User: What chemical problem does this site on UDP-2,3-diacylglucosamine hydrolase pose for a 92-residue minibinder?

Target sequence: MGFTYFIADLHLSEQRPEITALFLHFLAHDARDADALYILGDLFEIWLGDDIDSALTNDVATAIKALADSGVPCYYIHGNRDFMIGQQYSSKANMIILPEKHCVDLYGETVLLLHGDTLCTEDEAYQNYRRWVYKPWLRWLFLAMPKFIRGHIGNKIRSNSKAQSKQKQQYRKQIMDVYQPEVEQELLHFQVDTMIHGHTHRPNVHRFTLDGQAKTRIVLGDWYEQGSMLVVSAESKQLIEQPFLAT

Starting binder: SPMTDRQRFFALLRRHPELARANHDLRKSVVENGISLSPPSLLRRFIALFRAARRGEGGSAEDDLRAVLGSNPEARAAFERFRRALRAALAQ

Predicted starting complex, target first:
């Protein structure tokens, strides 16, 4: 009896070591019995390039590699916080970078996987920002900067986010939810009945009808207050939570 | 207590880095070349290959996987590296 794990929005950082500890424990224990692990973006709080090492990024790469080497493949879709992850890091971790929108057969059903930020089409400012920063030549220009300049930019981003996060997060939550017509357009385009995504931090299973056919949208939870994962088998798709490790 | 073939295959991967790398490279090639072969389906086929090779049995599991990979040269090359690494690991 096989199953697959899906996670997203861990936002790993040095400021929240309890999240990292739970993730490393999950990789070493729970995930070892799975058929595969999918990370649907925002694994890290921020990513400034594969050439910037830290104890955090090295420990995570080592743990993912150990899981992959034990026979459980690890797949990754870019999130809006860590879209700069490239092949140098993925090769170190032995994880496989997927396209932004990827269909996979899960125990007899084809399912669409994505991070979810492209579904929030009413957030026009974010979508315009995304259109620019995802251009390959802009990503290349940013990565061509010296590490200390990229680090300085990263520190400013962290500083600004922390100072404004409560008010900004509440306001952005109202704007950042998915646009249902875009969800429906994606399901029709990929000819699937089920999608799995993160990004919105609103874990739930949404069931609805489109053109007389039952559809399902599963939203992954974040790891800010607990571990959160989707377990998919031939029998069920279940969102589960796991408390942080006792200290 | 007796190990399952899945457990034996995973133990072999852990002991042989070159086999683990070949397994990873094959899975990566399947994704990069758009081959419609899910991770659970691949795992079942890897276990079948392992079982056959351990018993000294020939070709049928290998031919089945070649057929599913089709004529994609990168995926076929990655499979042949995996097959050779598997046989080498079992010879030790």

Expert: The binder has to cover nonpolar target side chains, including P73, Y75, I96 and L98, while accommodating nearby acids such as D35, D69 and D105. Every structure and binding effect discussed here is computed rather than measured.

User: The first trial edits the binder with A20S, R27F and S41A. Does it retain, exceed or fall short of the starting design's binding?

Expert: It is predicted to exceed it by far, and becomes the template for further edits. In helix 2, S20 hydrogen-bonds to the backbone of target D69, where alanine only packed. F27 rests on target P73 as arginine did, and an aromatic ring plausibly suits proline better. Position 41 has no steady contact either way. Binder K28 loses its hydrogen bond to target Q87, and no single edit can be credited with the net gain.

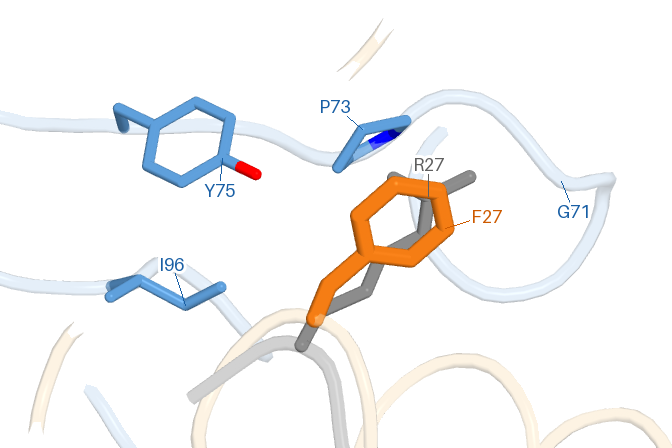
R27F near target P73 and Y75, with the old side chain gray, the new one orange and target residues blue. In every panel, a dashed line is a polar contact in that particular model; a bond that most other predictions lack is treated as absent in the text.

User: Is binding increased, decreased or unchanged by L13H, S20K and P40Y?

Expert: Sharply decreased, by prediction, with no reliable pose. In the template, L13 grazes target D69, S70 and G71, S20 bonds to D69, and P40, in helix 3, lies against target D35 and Y107. Losing the hydroxyl or adding bulk could be responsible.

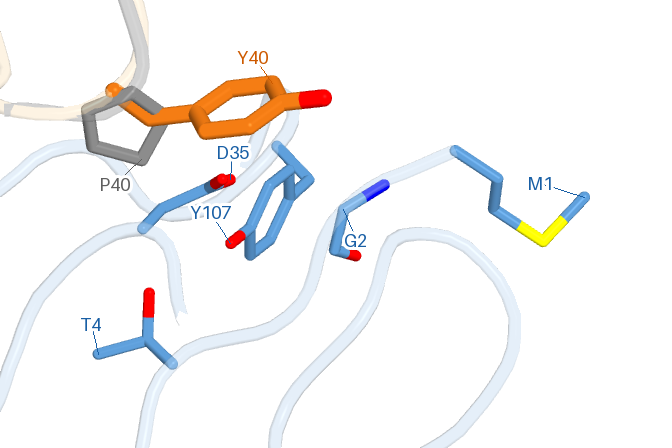
P40Y near target D35 and Y107, with the variant laid onto the template's pose.

User: How would you describe the impact of F10A, N23M and P40T?

Expert: Negative, most likely, as the model ranks it below the template. A10 touches target S70 instead of G71, which M23 now packs against. T40 hydrogen-bonds to target D35 but gives up proline's contact with Y107. Binder R6 and S20 lose bonds to the target backbone, which may outweigh the new contacts.

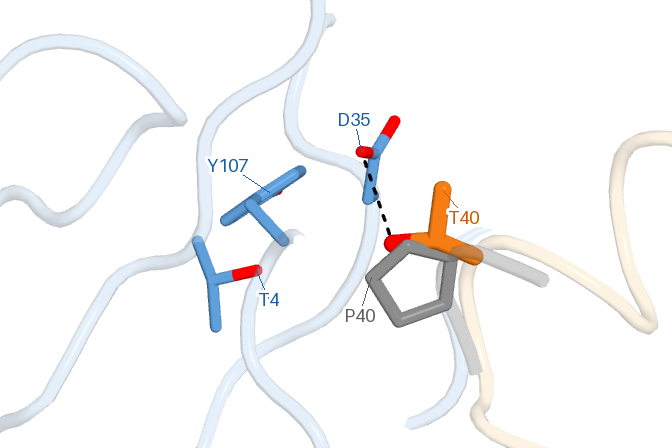
P40T beside target T4, D35 and Y107.

User: How does a variant with F10Q, P39F and P40E compare with the template?

Expert: It is predicted to fall far short, and its placement is uncertain. The edits replace F10 against target G71, P39 against target A36 and Y75, and P40 beside target D35. Phenylalanine may be too large at 39, but the effects cannot be separated here.

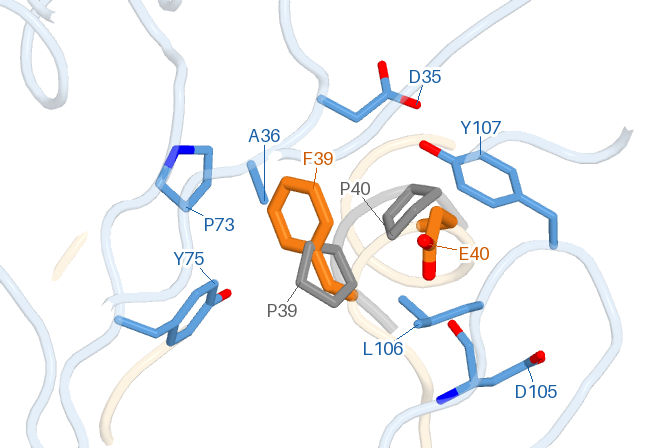
P39F and P40E near target D35, A36, Y75 and Y107.

User: How would you classify the effect of V31A?

Expert: A large predicted decrease, with no dependable pose. V31, in helix 2, sits against target Y75, I96 and L98. Alanine lacks its two methyl branches and presumably leaves this hydrophobic patch underfilled.

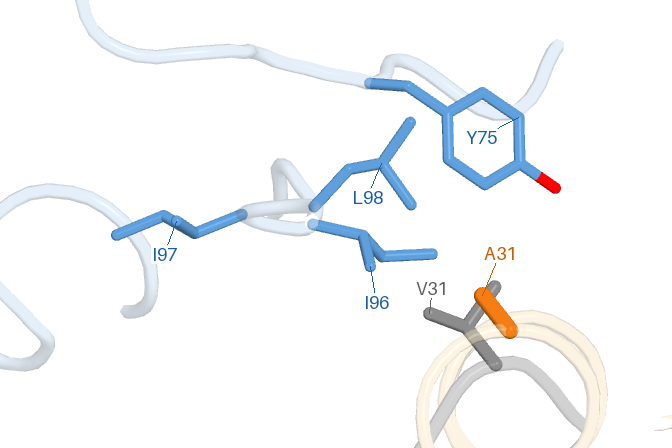
V31A facing target Y75, I96 and L98.

User: What impact do R6E, S20A and H24K have?

Expert: Strongly negative, most likely, since the model cannot settle on a complex. R6, in helix 1, hydrogen-bonds to the backbone of target D33 and A34 and forms a salt bridge with D35. Glutamate cannot donate those bonds and would be expected to repel the acids. However, the variant also removes the S20 hydroxyl and the H24 ring, which lies on target N94 and I96.

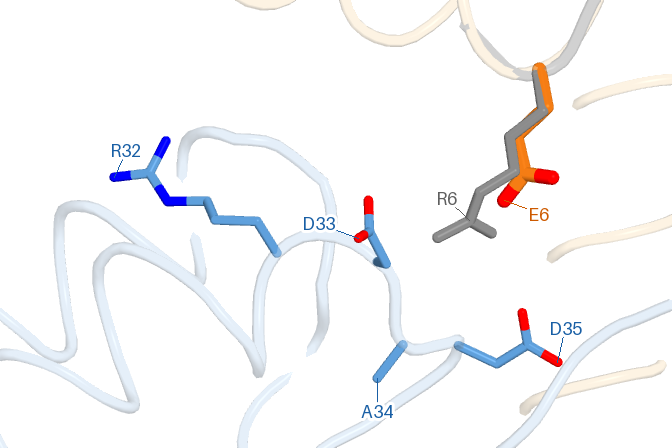
R6E near target D33, A34 and D35, with the variant superimposed on the template's pose.

User: Is binding retained with R6H, P40A and R44Q?

Expert: It is expected to fall well short, and no trustworthy pose emerges. Histidine is shorter than arginine and mostly neutral, so it probably cannot reproduce the R6 bonds. Still, the P40 ring is lost too, along with R44, which has no lasting target contact.

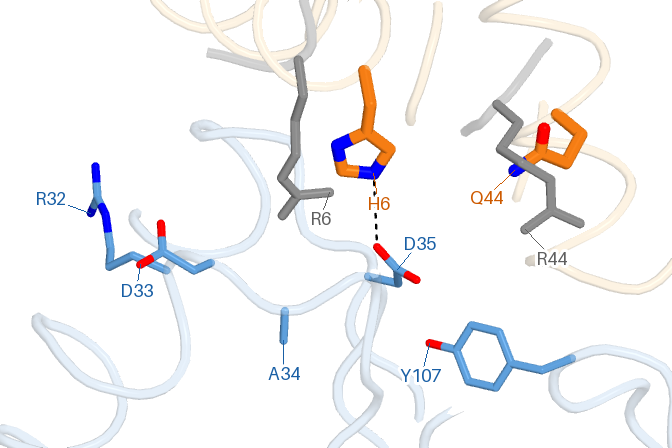
R6H and R44Q with target D33, A34, D35 and Y107.

User: Does K28G increase binding, decrease it or leave it unchanged?

Expert: It greatly decreases predicted binding and leaves the pose unresolved. K28 packs against target I96, presumably through its hydrocarbon stem. Glycine removes that surface and may also loosen helix 2.

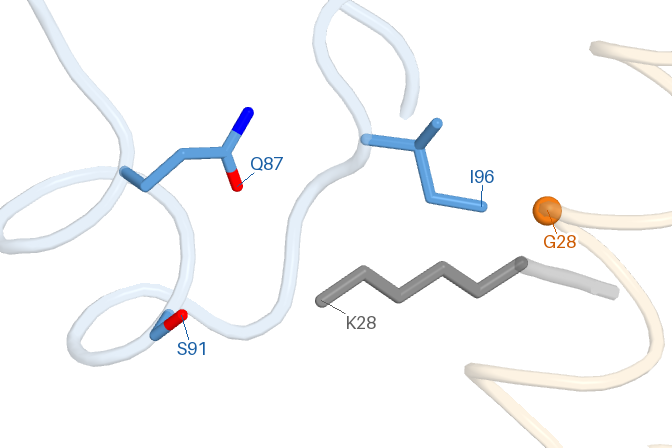
K28G near target Q87, S91 and I96.

User: How would you describe the impact of P39S?

Expert: Very negative, most likely, as no convincing complex is predicted. P39 sets its ring against target A36 and Y75 at the start of helix 3. Serine is polar and more flexible, so it may lose both the fit and the backbone restraint.

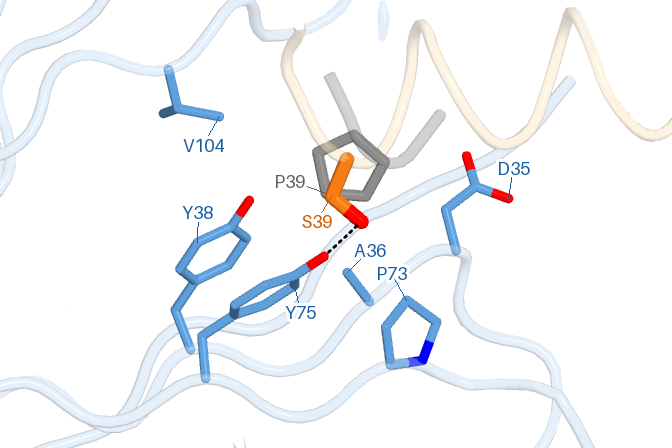
P39S beside target A36, P73 and Y75.

User: Do R6M, V31L and P40K match, exceed or fall short of the template?

Expert: They fall far short in the prediction, without a credible pose. Methionine cannot supply the R6 bonds, leucine may fit the V31 patch poorly, and lysine replaces the P40 ring. With all three changed, the cause stays open.

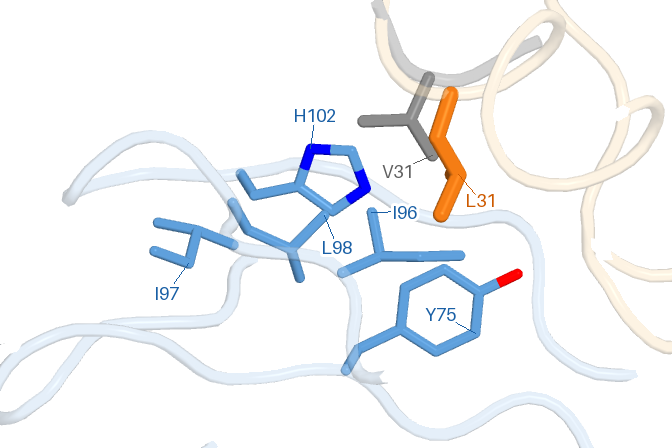
V31L near target Y75, I96 and L98, with the variant overlaid on the template's pose.

User: How would you classify F10L, N23A and F27A?

Expert: Computed binding is much decreased, and the binder has no clear placement. All three side chains shrink along one stretch of the target: F10 rests on G71, N23 brushes it, and F27 covers P73. Lost aromatic packing is a plausible cause.

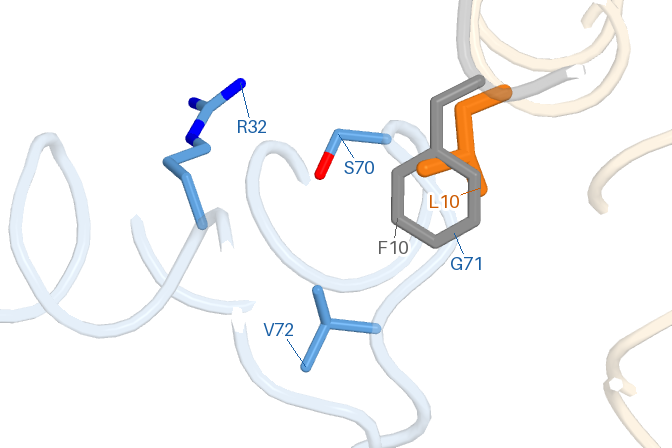
F10L near target S70, G71 and V72.

User: What is the impact of L13V?

Expert: Positive, most likely: predicted binding improves, and this becomes the template. Like leucine, V13 only skims target D69, S70 and G71. Binder R14 gains packing on S70, while F10 loses it on G71. Helix 1 may settle slightly differently, but the contacts do not really explain the gain.

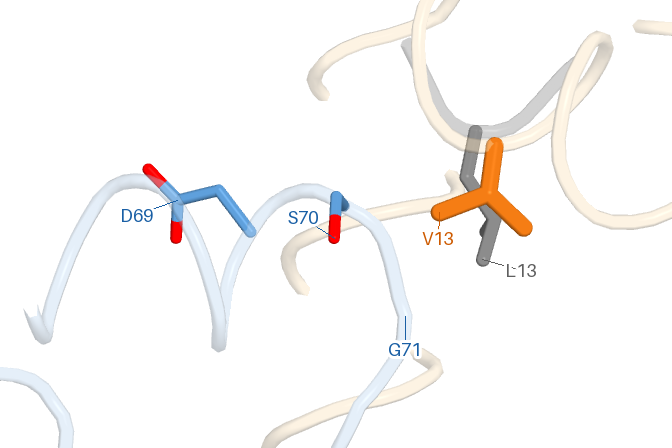
L13V beside target D69, S70 and G71.

User: How do F27G, P40M and R44A compare with that template?

Expert: They are predicted to fall far short, and the binder shifts. G27 leaves target P73 and merely grazes I96, M40 keeps Y107 but loses D35, and position 44 still makes no steady contact. Binder R6 trades its backbone bonds to target D33 and A34 for one to G71. Losing the F27 ring may permit the slide, though that edit is not isolated.

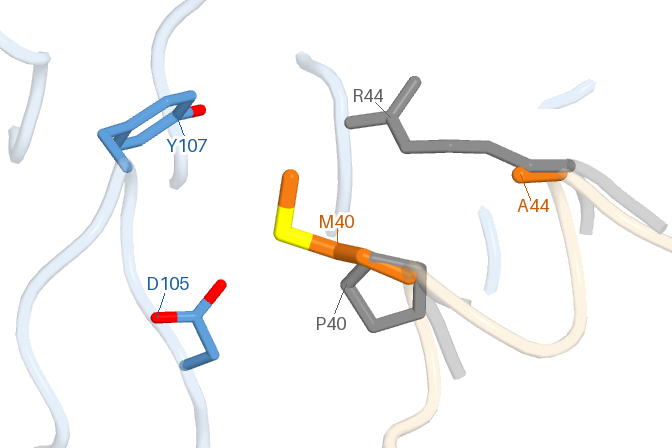
P40M and R44A near target D105 and Y107, with the old binder laid onto the new pose.

User: Is binding increased, decreased or unchanged by F27P?

Expert: Heavily decreased, according to the model, which finds no reliable pose. Proline removes the aromatic ring from target P73 and lacks the backbone NH that helix 2 needs, so both packing and fold may suffer.

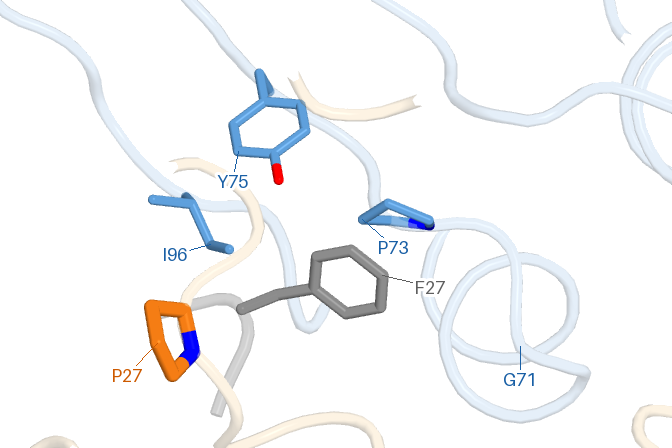
F27P near target P73, Y75 and I96, with the variant placed on the template's pose.

User: How would you describe the impact of P40E?

Expert: Negligible, most likely: predicted binding is about the same, and the template stays. E40 keeps the contact with target Y107 but loses D35 and sits near the like charge of D105, whose backbone bond to binder S38 disappears. This tolerance suggests that the earlier loss with F10Q, P39F and P40E involved the other two edits.

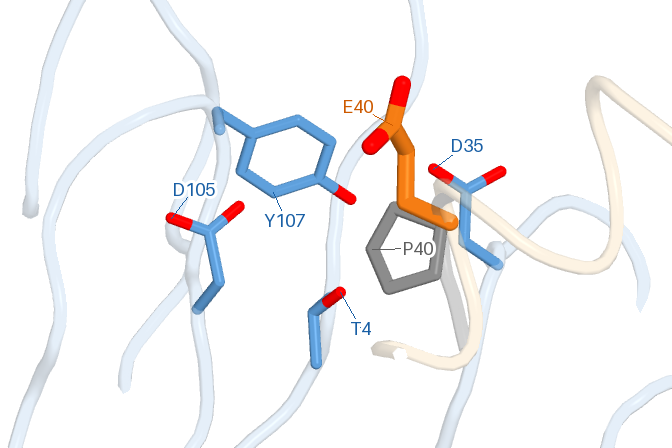
P40E among target T4, D35, D105 and Y107.

User: Which design is best overall, and what does this target want?

Expert: The best carries L13V, A20S, R27F and S41A. It is predicted to bind far better than the start, with a confidently modelled interface.

Final binder: SPMTDRQRFFALVRRHPELSRANHDLFKSVVENGISLSPPALLRRFIALFRAARRGEGGSAEDDLRAVLGSNPEARAAFERFRRALRAALAQ

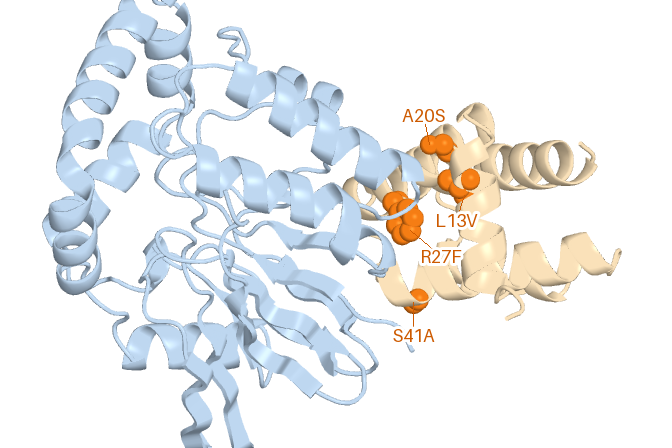
The whole final complex, with the target pale blue, the binder pale orange and side chains that differ from the start as orange spheres.

The predictions favor a well-packed helix 2, with valine at 31 on target Y75, I96 and L98, a side chain at 28 that reaches I96, and probably an aromatic ring at 27 on P73. They also favor proline at 39 against target A36 and Y75, and valine over leucine at 13.

Arginine at 6, for target D33, A34 and D35, and serine at 20, for the D69 backbone, look worth keeping, although neither is tested alone. Position 40 tolerates glutamate. The predictions argue against alanine at 31, serine at 39, and glycine at 28 or proline at 27 within helix 2.